# Editing an antibody against GTP cyclohydrolase 1 feedback regulatory protein

The target, GTP cyclohydrolase 1 feedback regulatory protein: MPYVLISTLIRLEIGPTIVGDEHSDVALMKELGATLHHRAGNPFKEWSVEDPPRIVLDKLEVLGYKLVGTTGIGQTAIWTLHKP

The starting antibody Fv, numbered sequentially along each chain: VH: EVQLLESGGGLVQPGGSLRLSCAASGFSISDYTMSWVRQAPGKGLEWVSSITARLGGKYYADSVKGRFTISRDNSKNTLYLQMNSLRAEDTAVYYCARDEPYSDSEEQVDLVWGQGTTVTVSS VL: QAVLTQPASLSASPGASASLTCTLRSGISVDNFFIYWYQQKPGSPPQYLLRYYSDSNKQQGSGVPSRFSGSKDASANAGILLISGLQSEDEADYYCMIDLKNKSVFGGGTKLTVL

Computed backbone of the complex, before any changes:
Amino acid sequence: MPYVLISTLIRLEIGPTIVGDEHSDVALMKELGATLHHRAGNPFKEWSVEDPPRIVLDKLEVLGYKLVGTTGIGQTAIWTLHKP
Amino acid sequence: EVQLLESGGGLVQPGGSLRLSCAASGFSISDYTMSWVRQAPGKGLEWVSSITARLGGKYYADSVKGRFTISRDNSKNTLYLQMNSLRAEDTAVYYCARDEPYSDSEEQVDLVWGQGTTVTVSS
Amino acid sequence: QAVLTQPASLSASPGASASLTCTLRSGISVDNFFIYWYQQKPGSPPQYLLRYYSDSNKQQGSGVPSRFSGSKDASANAGILLISGLQSEDEADYYCMIDLKNKSVFGGGTKLTVL
């Protein structure tokens, strides 16, 4: 899994932050302190943490990930990171 | 050959303290989540604490939180469990366990356990 | 209310299959969890067998025979360890485990007897 996407559904200064999907590396999810959830109404599950995205980005930097792109879709911010 | 060797167990009075050590060989503990799991005499397994591979995130069972502290010394390749305010219910064999590898490649998930060290808390 | 419930004992004949259950308490769904399985023989530390989330997301422990497999029974809210072609060496205690909010929780264990 060389790419990681993180996103937030709320204000950028608070969590939760979405950090993975059902196929994400479990060890990475444990490193980030994530919990797997199934939100009502979604046909999919996702890993989330209570940390705001800035803290998650700092953790991913320590783990060797580099930011490669950022986008916004509605009120959702998405960061794409890559570990070479 | 991967090995985990626990030490530091013994007999201690209630309220006392012990420090358990787990010397690892054949791998680097900085590449794995490391855990302590205990087993009281004639009972099942109870997870005690874990420390994550890279970020060093520490997690504790509710029964030991505030009394036990997990730590590691990567230069000595050794995991520790500091146990304070010990109670009779802490009496158990304590196992050191190598848990999930941290890797961005497909590494085998092969959780390895030590032989255990016995802690007895008795008046 | 235990988080994970396992039957205390189970017996089966050599060559048959054993189905060991690990039932999650109400309020949490087996569908959301990786179910880890461990074997422990008397006088020995536990050994990892496998983990199961789904057929496309599962992992067998090193050296663990393929006759050990994991699955889930959603209607029973349970993880399942299936041991086919039972051998006398499979007589052991079997524990399930899940990670719940970054804490690991073990079941009480099942003693499997091979008669």
């Amino acid at each position: 899994m060389p790419y990681v996407l993180i996103s937030t559904l709320i204000r950028l200064e608070i969590g939760p932050t979405i950090v993975g999907d059902e196929h994400s590396d479990v060890a990475l999810m444990k490193e980030l302190g994530a919990t797997l959830h199934h939100r009502a109404g979604n046909p999919f599950k996702e890993w989330s943490v209570e940390d705001p995205p800035r803290i998650v980005l700092d953790k991913l930097e320590v783990l060797g990930y580099k930011l490669v792109g950022t986008t916004g879709i509605g009120q959702t911010a998405i960061w794409t990171l890559h570990k070479p | 050959e991967v090995q985990l060797l626990e030490s530091g167990g013994g007999l201690v009075q209630p309220g006392g303290s012990l420090r358990l050590s787990c010397a690892a060989s054949g791998f680097s503990i900085s590449d794995y989540t490391m855990s302590w799991v205990r087993q009281a005499p004639g009972k099942g397994l109870e997870w005690v604490s874990s420390i994550t591979a890279r970020l060093g995130g520490k997690y504790y069972a509710d029964s030991v939180k505030g009394r036990f502290t997990i730590s590691r010394d990567n230069s000595k390749n050794t995991l520790y469990l500091q146990m304070n305010s010990l109670r009779a219910e802490d009496t158990a064999v304590y196992y050191c366990a190598r848990d999930e590898p941290y890797s961005d490649s497909e590494e085998q998930v092969d959780l390895v356990w030590g032989q255990g060290t016995t802690v007895t808390v008795s008046s | 209310q235990a988080v994970l419930t396992q039957p205390a004992s189970l017996s089966a004949s050599p060559g048959a299959s054993a189905s060991l259950t690990c039932t999650l308490r109400s309020g949490i769904s087996v569908d959301n969890f990786f179910i880890y399985w461990y074997q422990q023989k008397p006088g020995s530390p536990p050994q990892y067998l496998l983990r199961y989330y789904s057929d496309s997301n599962k992992q067998q422990g090193s050296g663990v025979p393929s006759r050990f497999s994991g699955s889930k029974d959603a209607s029973a809210n349970a993880g399942i360890l299936l041991i086919s072609g039972l051998q006398s060496e499979d007589e052991a205690d079997y524990y399930c485990m899940i990670d719940l909010k970054n804490k690991s929780v073990f079941g009480g264990g099942t003693k499997l007897t091979v008669l």

Every structure and every effect on binding described here is computed, not measured.

## Round 1

Light-chain Asn32 hydrogen-bonds to target Lys45, while light-chain Phe34 rests against target Val26 and Trp47. Do glutamine in place of Asn32 and isoleucine in place of Phe34 improve predicted binding?

No, they make it far worse. The antibody has no reliably modelled position on the target, so there are no contacts to interpret, and neither edit can be blamed alone.

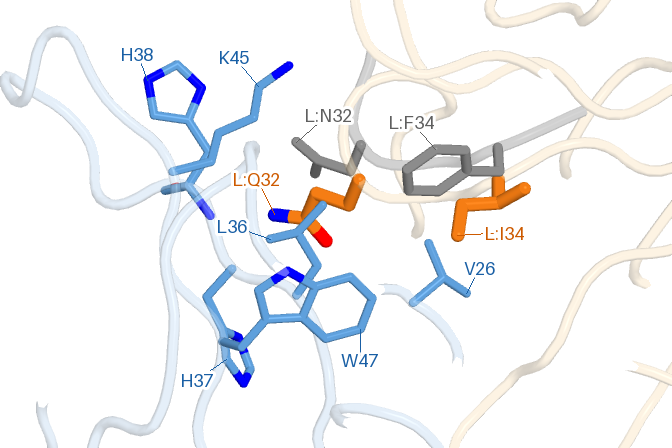
Light-chain glutamine in place of Asn32 and isoleucine in place of Phe34, old side chains grey and new orange, with target Val26, Lys45 and Trp47 in blue. In every panel, a dashed line is a polar contact in that particular model; a bond that most other predictions lack is treated as absent in the text.

## Round 2

Heavy-chain Pro101 grazes target Ala27. Light-chain Tyr53 hydrogen-bonds to target Glu22 and Lys45 and lies against Leu36. With tyrosine in place of Pro101 and phenylalanine in place of Tyr53, does predicted binding drop?

Yes, it drops. Phe53 keeps the packing but lacks the hydrogen-bonding hydroxyl, and Tyr101 makes little contact despite its size. Either edit could be responsible.

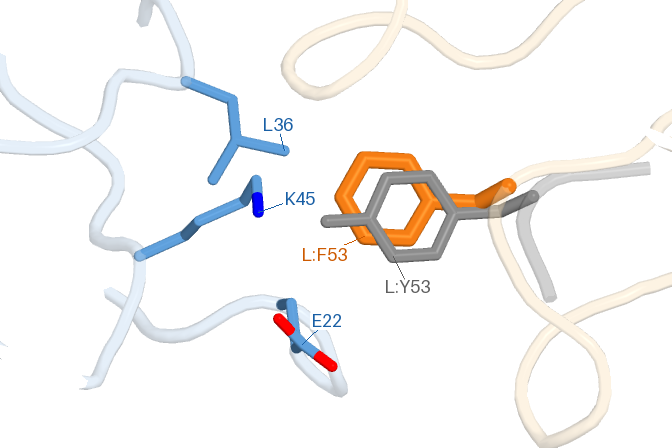
Phenylalanine in place of light-chain Tyr53, with target Glu22, Leu36 and Lys45.

## Round 3

Does methionine in place of light-chain Tyr53, which touches target Glu22, Leu36 and Lys45, favour binding or disfavour it?

Neither, the prediction suggests. Met53 keeps only the Leu36 contact, while light-chain Asp31 and Asn32 gain hydrogen bonds to target His38, perhaps offsetting the losses. The starting design remains the running best.

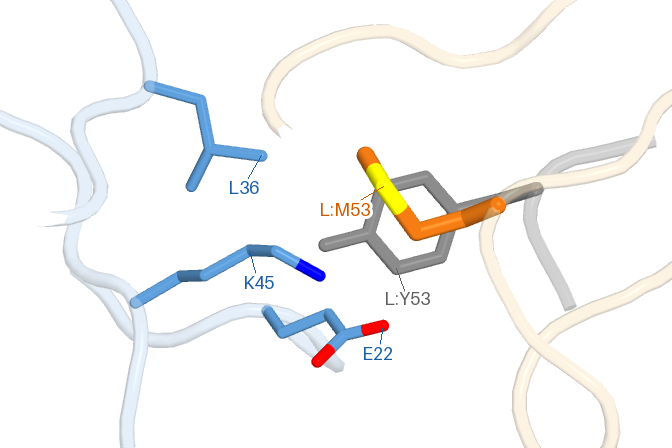
Methionine in place of light-chain Tyr53, with target Glu22, Leu36 and Lys45.

## Round 4

The backbone of heavy-chain Ala53 hydrogen-bonds to target Glu31. Is lysine in place of Ala53 expected to make the antibody stick better?

No, predicted binding is far worse, and no dependable complex emerges. A positive charge might seem to suit the nearby glutamate, but there may be no room for so long a side chain.

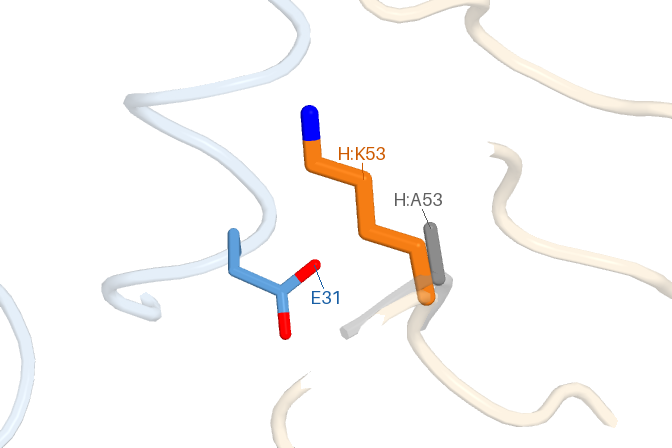
Lysine in place of heavy-chain Ala53, with target Glu31.

## Round 5

Light-chain Asp99 forms a salt bridge with target Lys30. Judge the variant with glycine in its place: does binding drop?

Yes, computed binding drops. Gly99 makes no lasting contact with the target, and leaving Lys30 without this acidic partner is the likely cost.

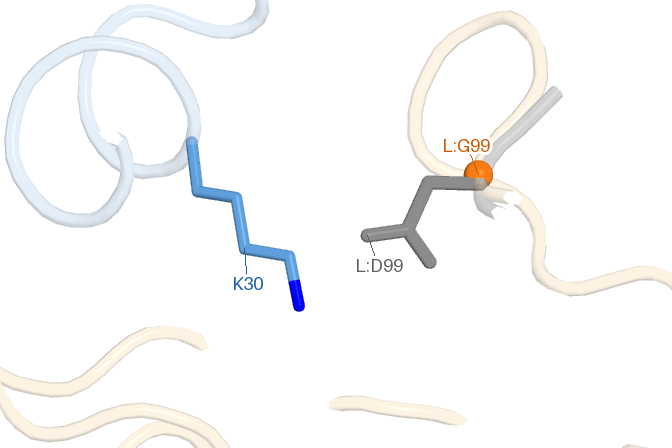
Glycine in place of light-chain Asp99, with target Lys30.

## Round 6

Heavy-chain Arg54 lies against target Glu31 and Leu63, with a backbone hydrogen bond to Glu31. Does asparagine in its place favour binding or disfavour it?

The prediction disfavours it. Asn54 retains the backbone bond and the Leu63 contact but loses the packing against Glu31. A short polar side chain probably covers this patch less well than arginine's hydrocarbon stem.

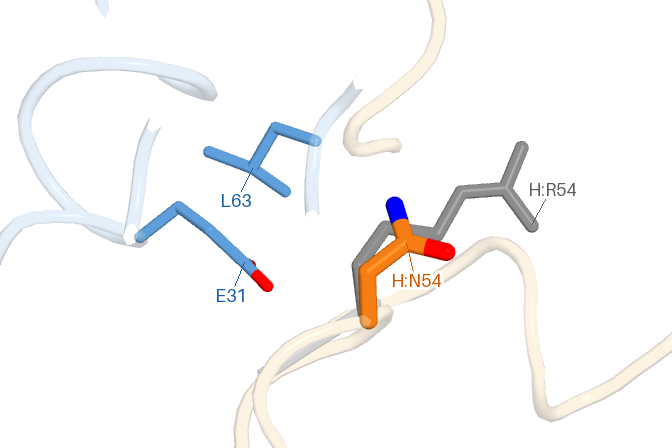
Asparagine in place of heavy-chain Arg54, with target Glu31 and Leu63.

## Round 7

Heavy-chain Tyr102 sits against target Leu28, Glu31 and Leu63 and hydrogen-bonds to Lys83. Does glycine in its place improve predicted binding?

No, it stays roughly where it was, and the edit is not kept. Gly102 only brushes the target, but its neighbours may compensate: heavy-chain Glu100 gains a salt bridge to target Lys30, and heavy-chain Ser103 meets target Leu28.

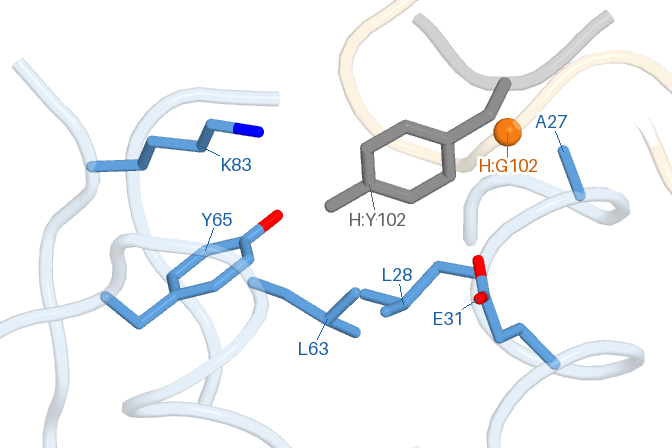
Glycine in place of heavy-chain Tyr102, with target Leu28, Glu31, Leu63 and Lys83.

## Round 8

Heavy-chain Leu55 nestles among target Glu31, Lys59, Val62 and Leu63, and light-chain Phe34 covers target Val26 and Trp47. With tyrosine in place of Leu55 and leucine in place of Phe34, does predicted binding drop?

Yes, steeply, and the antibody's placement becomes uncertain. As in round 1, the ring at light-chain position 34 is gone, which hints that it matters, although crowding by Tyr55 could equally explain this result.

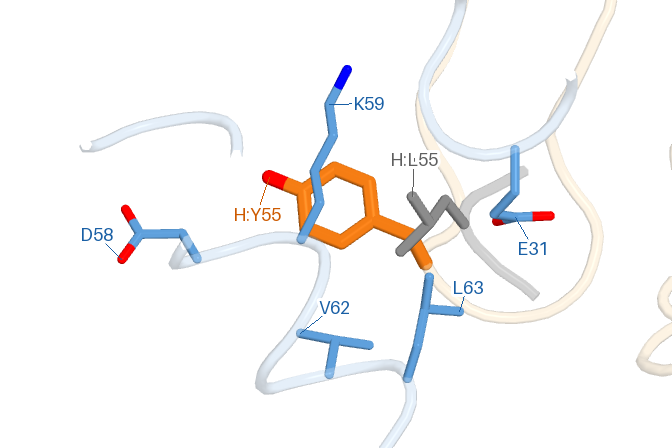
Tyrosine in place of heavy-chain Leu55, with target Glu31, Lys59, Val62 and Leu63.

## Round 9

Light-chain Tyr53 still contacts target Leu36 and hydrogen-bonds to Glu22 and Lys45. Does leucine in its place favour binding or disfavour it?

It favours predicted binding, and this variant replaces the start as the running best. Leu53 rests against Glu22 and Leu36. Light-chain Asp31 and Asn32 gain hydrogen bonds to target His38, and Asn32 also meets target His37. Methionine allows similar bonds, so leucine's advantage may lie in a branched shape that also preserves packing against Glu22.

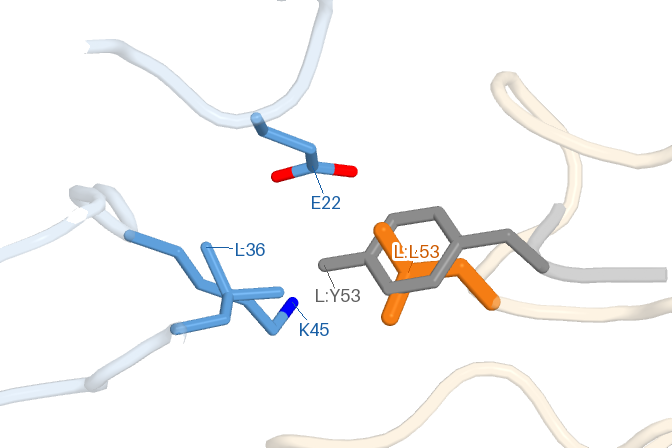
Leucine in place of light-chain Tyr53, with target Glu22, Leu36 and Lys45.

## Round 10

Heavy-chain Thr52 hydrogen-bonds to target Glu31, while heavy-chain Asp104 has no consistent target contact. Do valine in place of Thr52 and leucine in place of Asp104 strengthen modelled binding?

No, they weaken it. Leu104 reaches target Asp25, and Val52 touches target Lys30 and Glu31, but Glu31 loses its hydrogen bonds from heavy-chain positions 52 and 53. That is a plausible cause, though neither edit is tested alone.

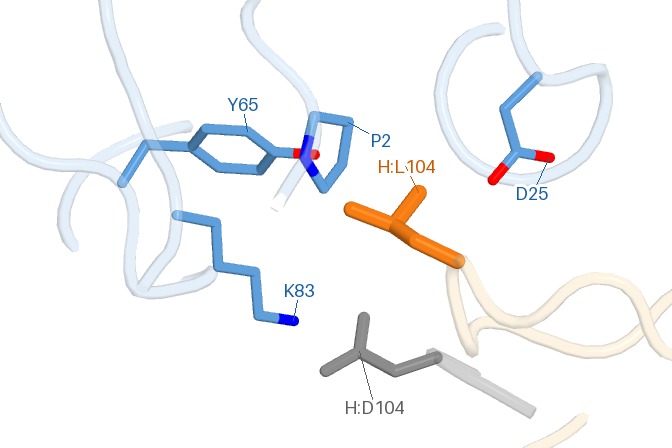
Leucine in place of heavy-chain Asp104, with target Asp25, Tyr65 and Lys83.

## Round 11

Consider tyrosine in place of light-chain Phe34, the ring against target Val26 and Trp47: does predicted binding drop?

No, it holds steady. Tyr34 keeps both contacts, suggesting that the ring does the work and the hydroxyl adds little. The running best retains phenylalanine.

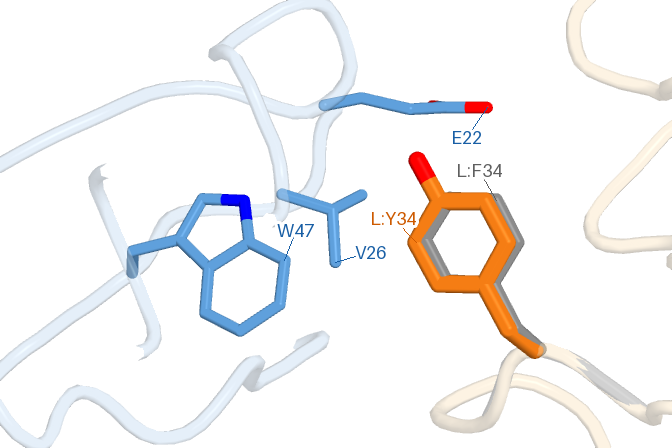
Tyrosine in place of light-chain Phe34, with target Glu22, Val26 and Trp47.

## Round 12

Heavy-chain Arg54 now touches target Leu63 and bonds through its backbone to Glu31. Light-chain Asn32 touches target His37 and bonds to the His38 backbone. Do isoleucine in place of Arg54 and glutamate in place of Asn32 favour binding or disfavour it?

Together they favour predicted binding, and both join the running best. Ile54 adds packing against Glu31, while Glu32 keeps asparagine's contacts. Better nonpolar coverage may help, as may an acid beside the histidines, but the contributions cannot be separated.

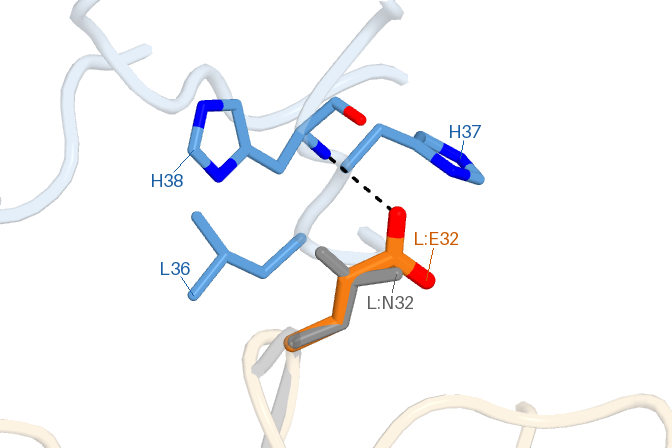
Glutamate in place of light-chain Asn32, with target Leu36, His37 and His38.

## Round 13

Heavy-chain Pro101 only skims target Asp25 and Ala27. Is glycine in its place expected to make the antibody stick better?

Yes, predicted binding improves, and the edit is carried forward. Gly101 makes equally little contact, but heavy-chain Tyr102 gains a hydrogen bond to target Glu31. Glycine's flexibility may let the loop reposition that tyrosine, outweighing losses that include Tyr102's contact with target Leu63 and heavy-chain Ala53's bond to Glu31.

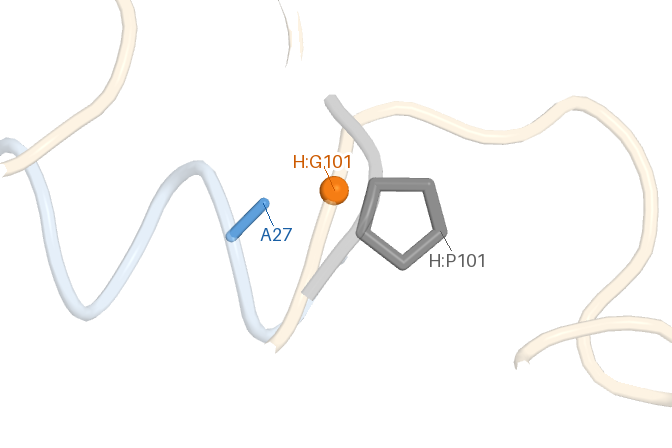
Glycine in place of heavy-chain Pro101, with target Ala27.

## Round 14

Heavy-chain Asp99 forms a salt bridge with target Lys30, and heavy-chain Glu100 lies along target Val26, Ala27 and Lys30. With threonine in place of Asp99 and glycine in place of Glu100, does computed binding drop?

Yes, it drops. Thr99 hardly reaches Lys30, and Gly100 makes no stable contact. Removing two acids beside this lysine probably costs both charge pairing and packing, though each edit's share is unknown.

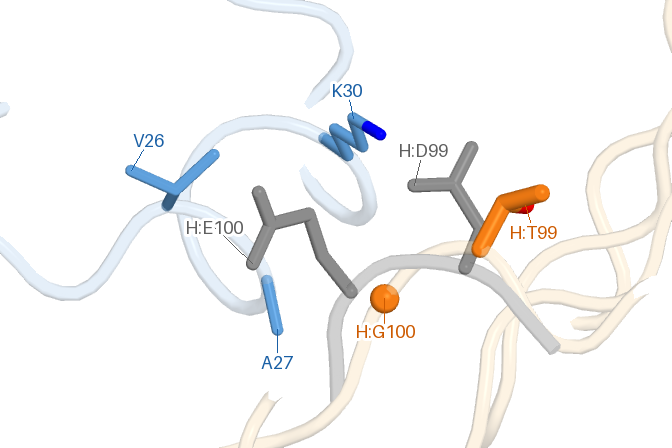
Heavy-chain threonine in place of Asp99 and glycine in place of Glu100, with target Val26, Ala27 and Lys30.

## Round 15

Does tyrosine in place of heavy-chain Gly101, which grazes target Asp25 and Ala27, favour binding or disfavour it?

It disfavours predicted binding. Tyr101 merely brushes Ala27, and heavy-chain Tyr102 loses its hydrogen bond to target Glu31. This supports the idea that position 101 matters through loop shape.

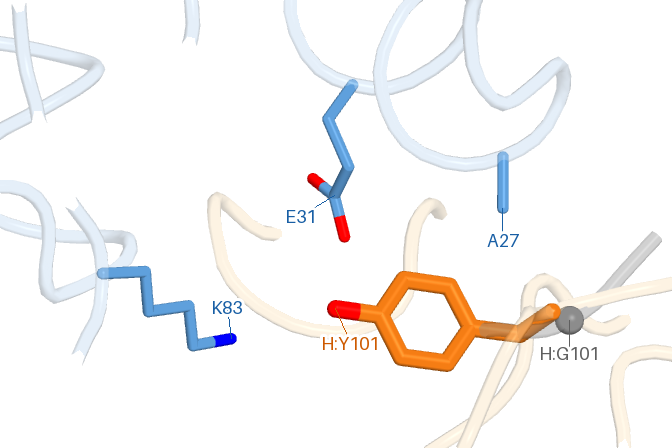
Tyrosine in place of heavy-chain Gly101, with target Ala27, Glu31 and Lys83.

## Round 16

Light-chain Glu32 rests against target His37 and His38 and hydrogen-bonds to the His38 backbone. Does serine in its place improve modelled binding?

No, it makes it worse. Ser32 loses the bond and makes only glancing contacts, probably because it is too short to span the gap.

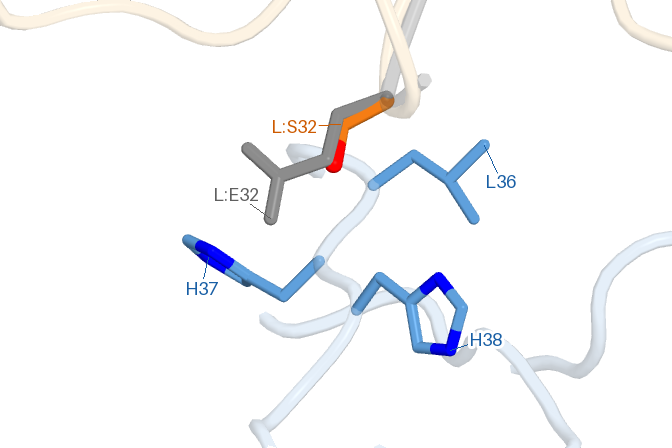
Serine in place of light-chain Glu32, with target Leu36, His37 and His38.

## Round 17

Heavy-chain Gly101 lightly touches target Asp25 and Ala27, as light-chain Tyr36 does target Val26. Judge the variant with tyrosine in place of Gly101 and leucine in place of Tyr36: does predicted binding drop?

Yes, it falls. The new light-chain leucine has no steady hold on the target. Tyr101 now lies against target Val26 and Lys30, apparently displacing heavy-chain Glu100, which loses its packing there. Tyr101 is already unfavourable alone, so the leucine's effect is unclear.

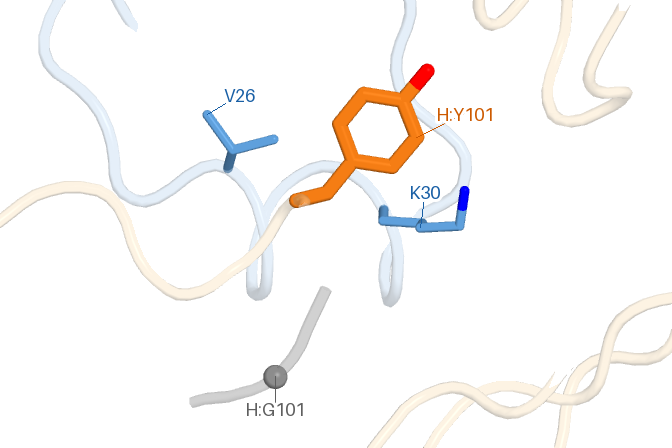
Tyrosine in place of heavy-chain Gly101, with the old binder laid onto the new pose beside target Val26 and Lys30.

## Round 18

Heavy-chain Gly101 skims target Asp25 and Ala27, and light-chain Asn102 skims target Gly33 and Ala34. Do lysine in place of Gly101 and threonine in place of Asn102 favour binding or disfavour it?

The prediction disfavours them, and neither is kept. Both new side chains make scant contact, while heavy-chain Tyr102 trades its bond to target Glu31 for contacts with Leu63 and Lys83. Losing glycine may again alter the loop, though threonine could contribute.

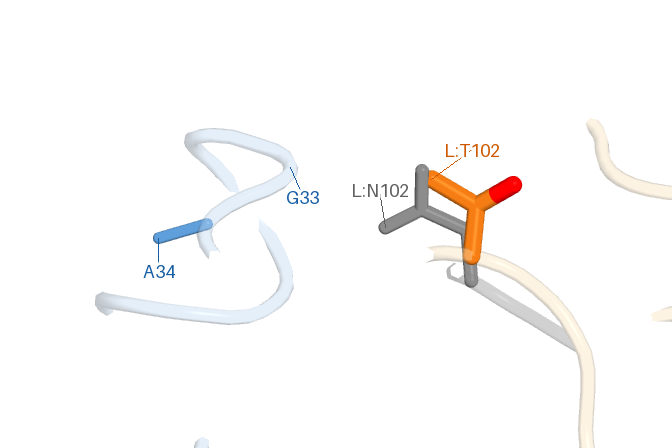
Threonine in place of light-chain Asn102, with target Gly33 and Ala34.

## Which design comes out best?

The overall best carries light-chain Glu32 and Leu53 with heavy-chain Ile54 and Gly101. Its interface is confidently modelled, and its predicted binding is far better than the starting design's.

Its sequence: VH: EVQLLESGGGLVQPGGSLRLSCAASGFSISDYTMSWVRQAPGKGLEWVSSITAILGGKYYADSVKGRFTISRDNSKNTLYLQMNSLRAEDTAVYYCARDEGYSDSEEQVDLVWGQGTTVTVSS VL: QAVLTQPASLSASPGASASLTCTLRSGISVDEFFIYWYQQKPGSPPQYLLRYLSDSNKQQGSGVPSRFSGSKDASANAGILLISGLQSEDEADYYCMIDLKNKSVFGGGTKLTVL

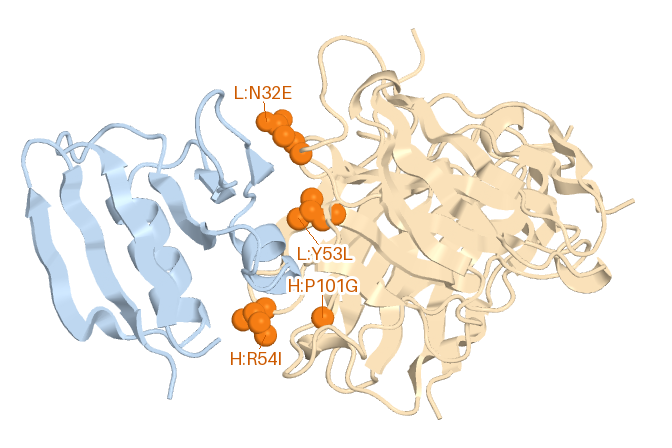
The whole final complex, target pale blue and binder pale orange, with side chains that differ from the start as orange spheres.

## What does this target want from a binder?

The predictions favour an interface built around the target helix bearing Lys30 and Glu31. Aspartates at position 99 of both antibody chains pair with Lys30, with heavy-chain Glu100 alongside. Glu31 takes hydrogen bonds from heavy-chain Thr52, Tyr102 and the backbone of positions 54 and 55. Flexible glycine is preferred at heavy-chain position 101, although the neighbouring tyrosine is replaceable in the starting design.

Around this centre, they favour nonpolar packing: heavy-chain Ile54 and Leu55 by target Leu63, light-chain Leu53 on target Leu36, and probably an aromatic ring at light-chain position 34 over target Val26 and Trp47. Light-chain position 32 appears to need a polar side chain long enough to reach the backbone of target His38.

They argue against removing the acids around target Lys30, putting lysine at heavy-chain position 53 or bulk at 101, and using short polar residues at heavy-chain position 54 or serine at light-chain position 32.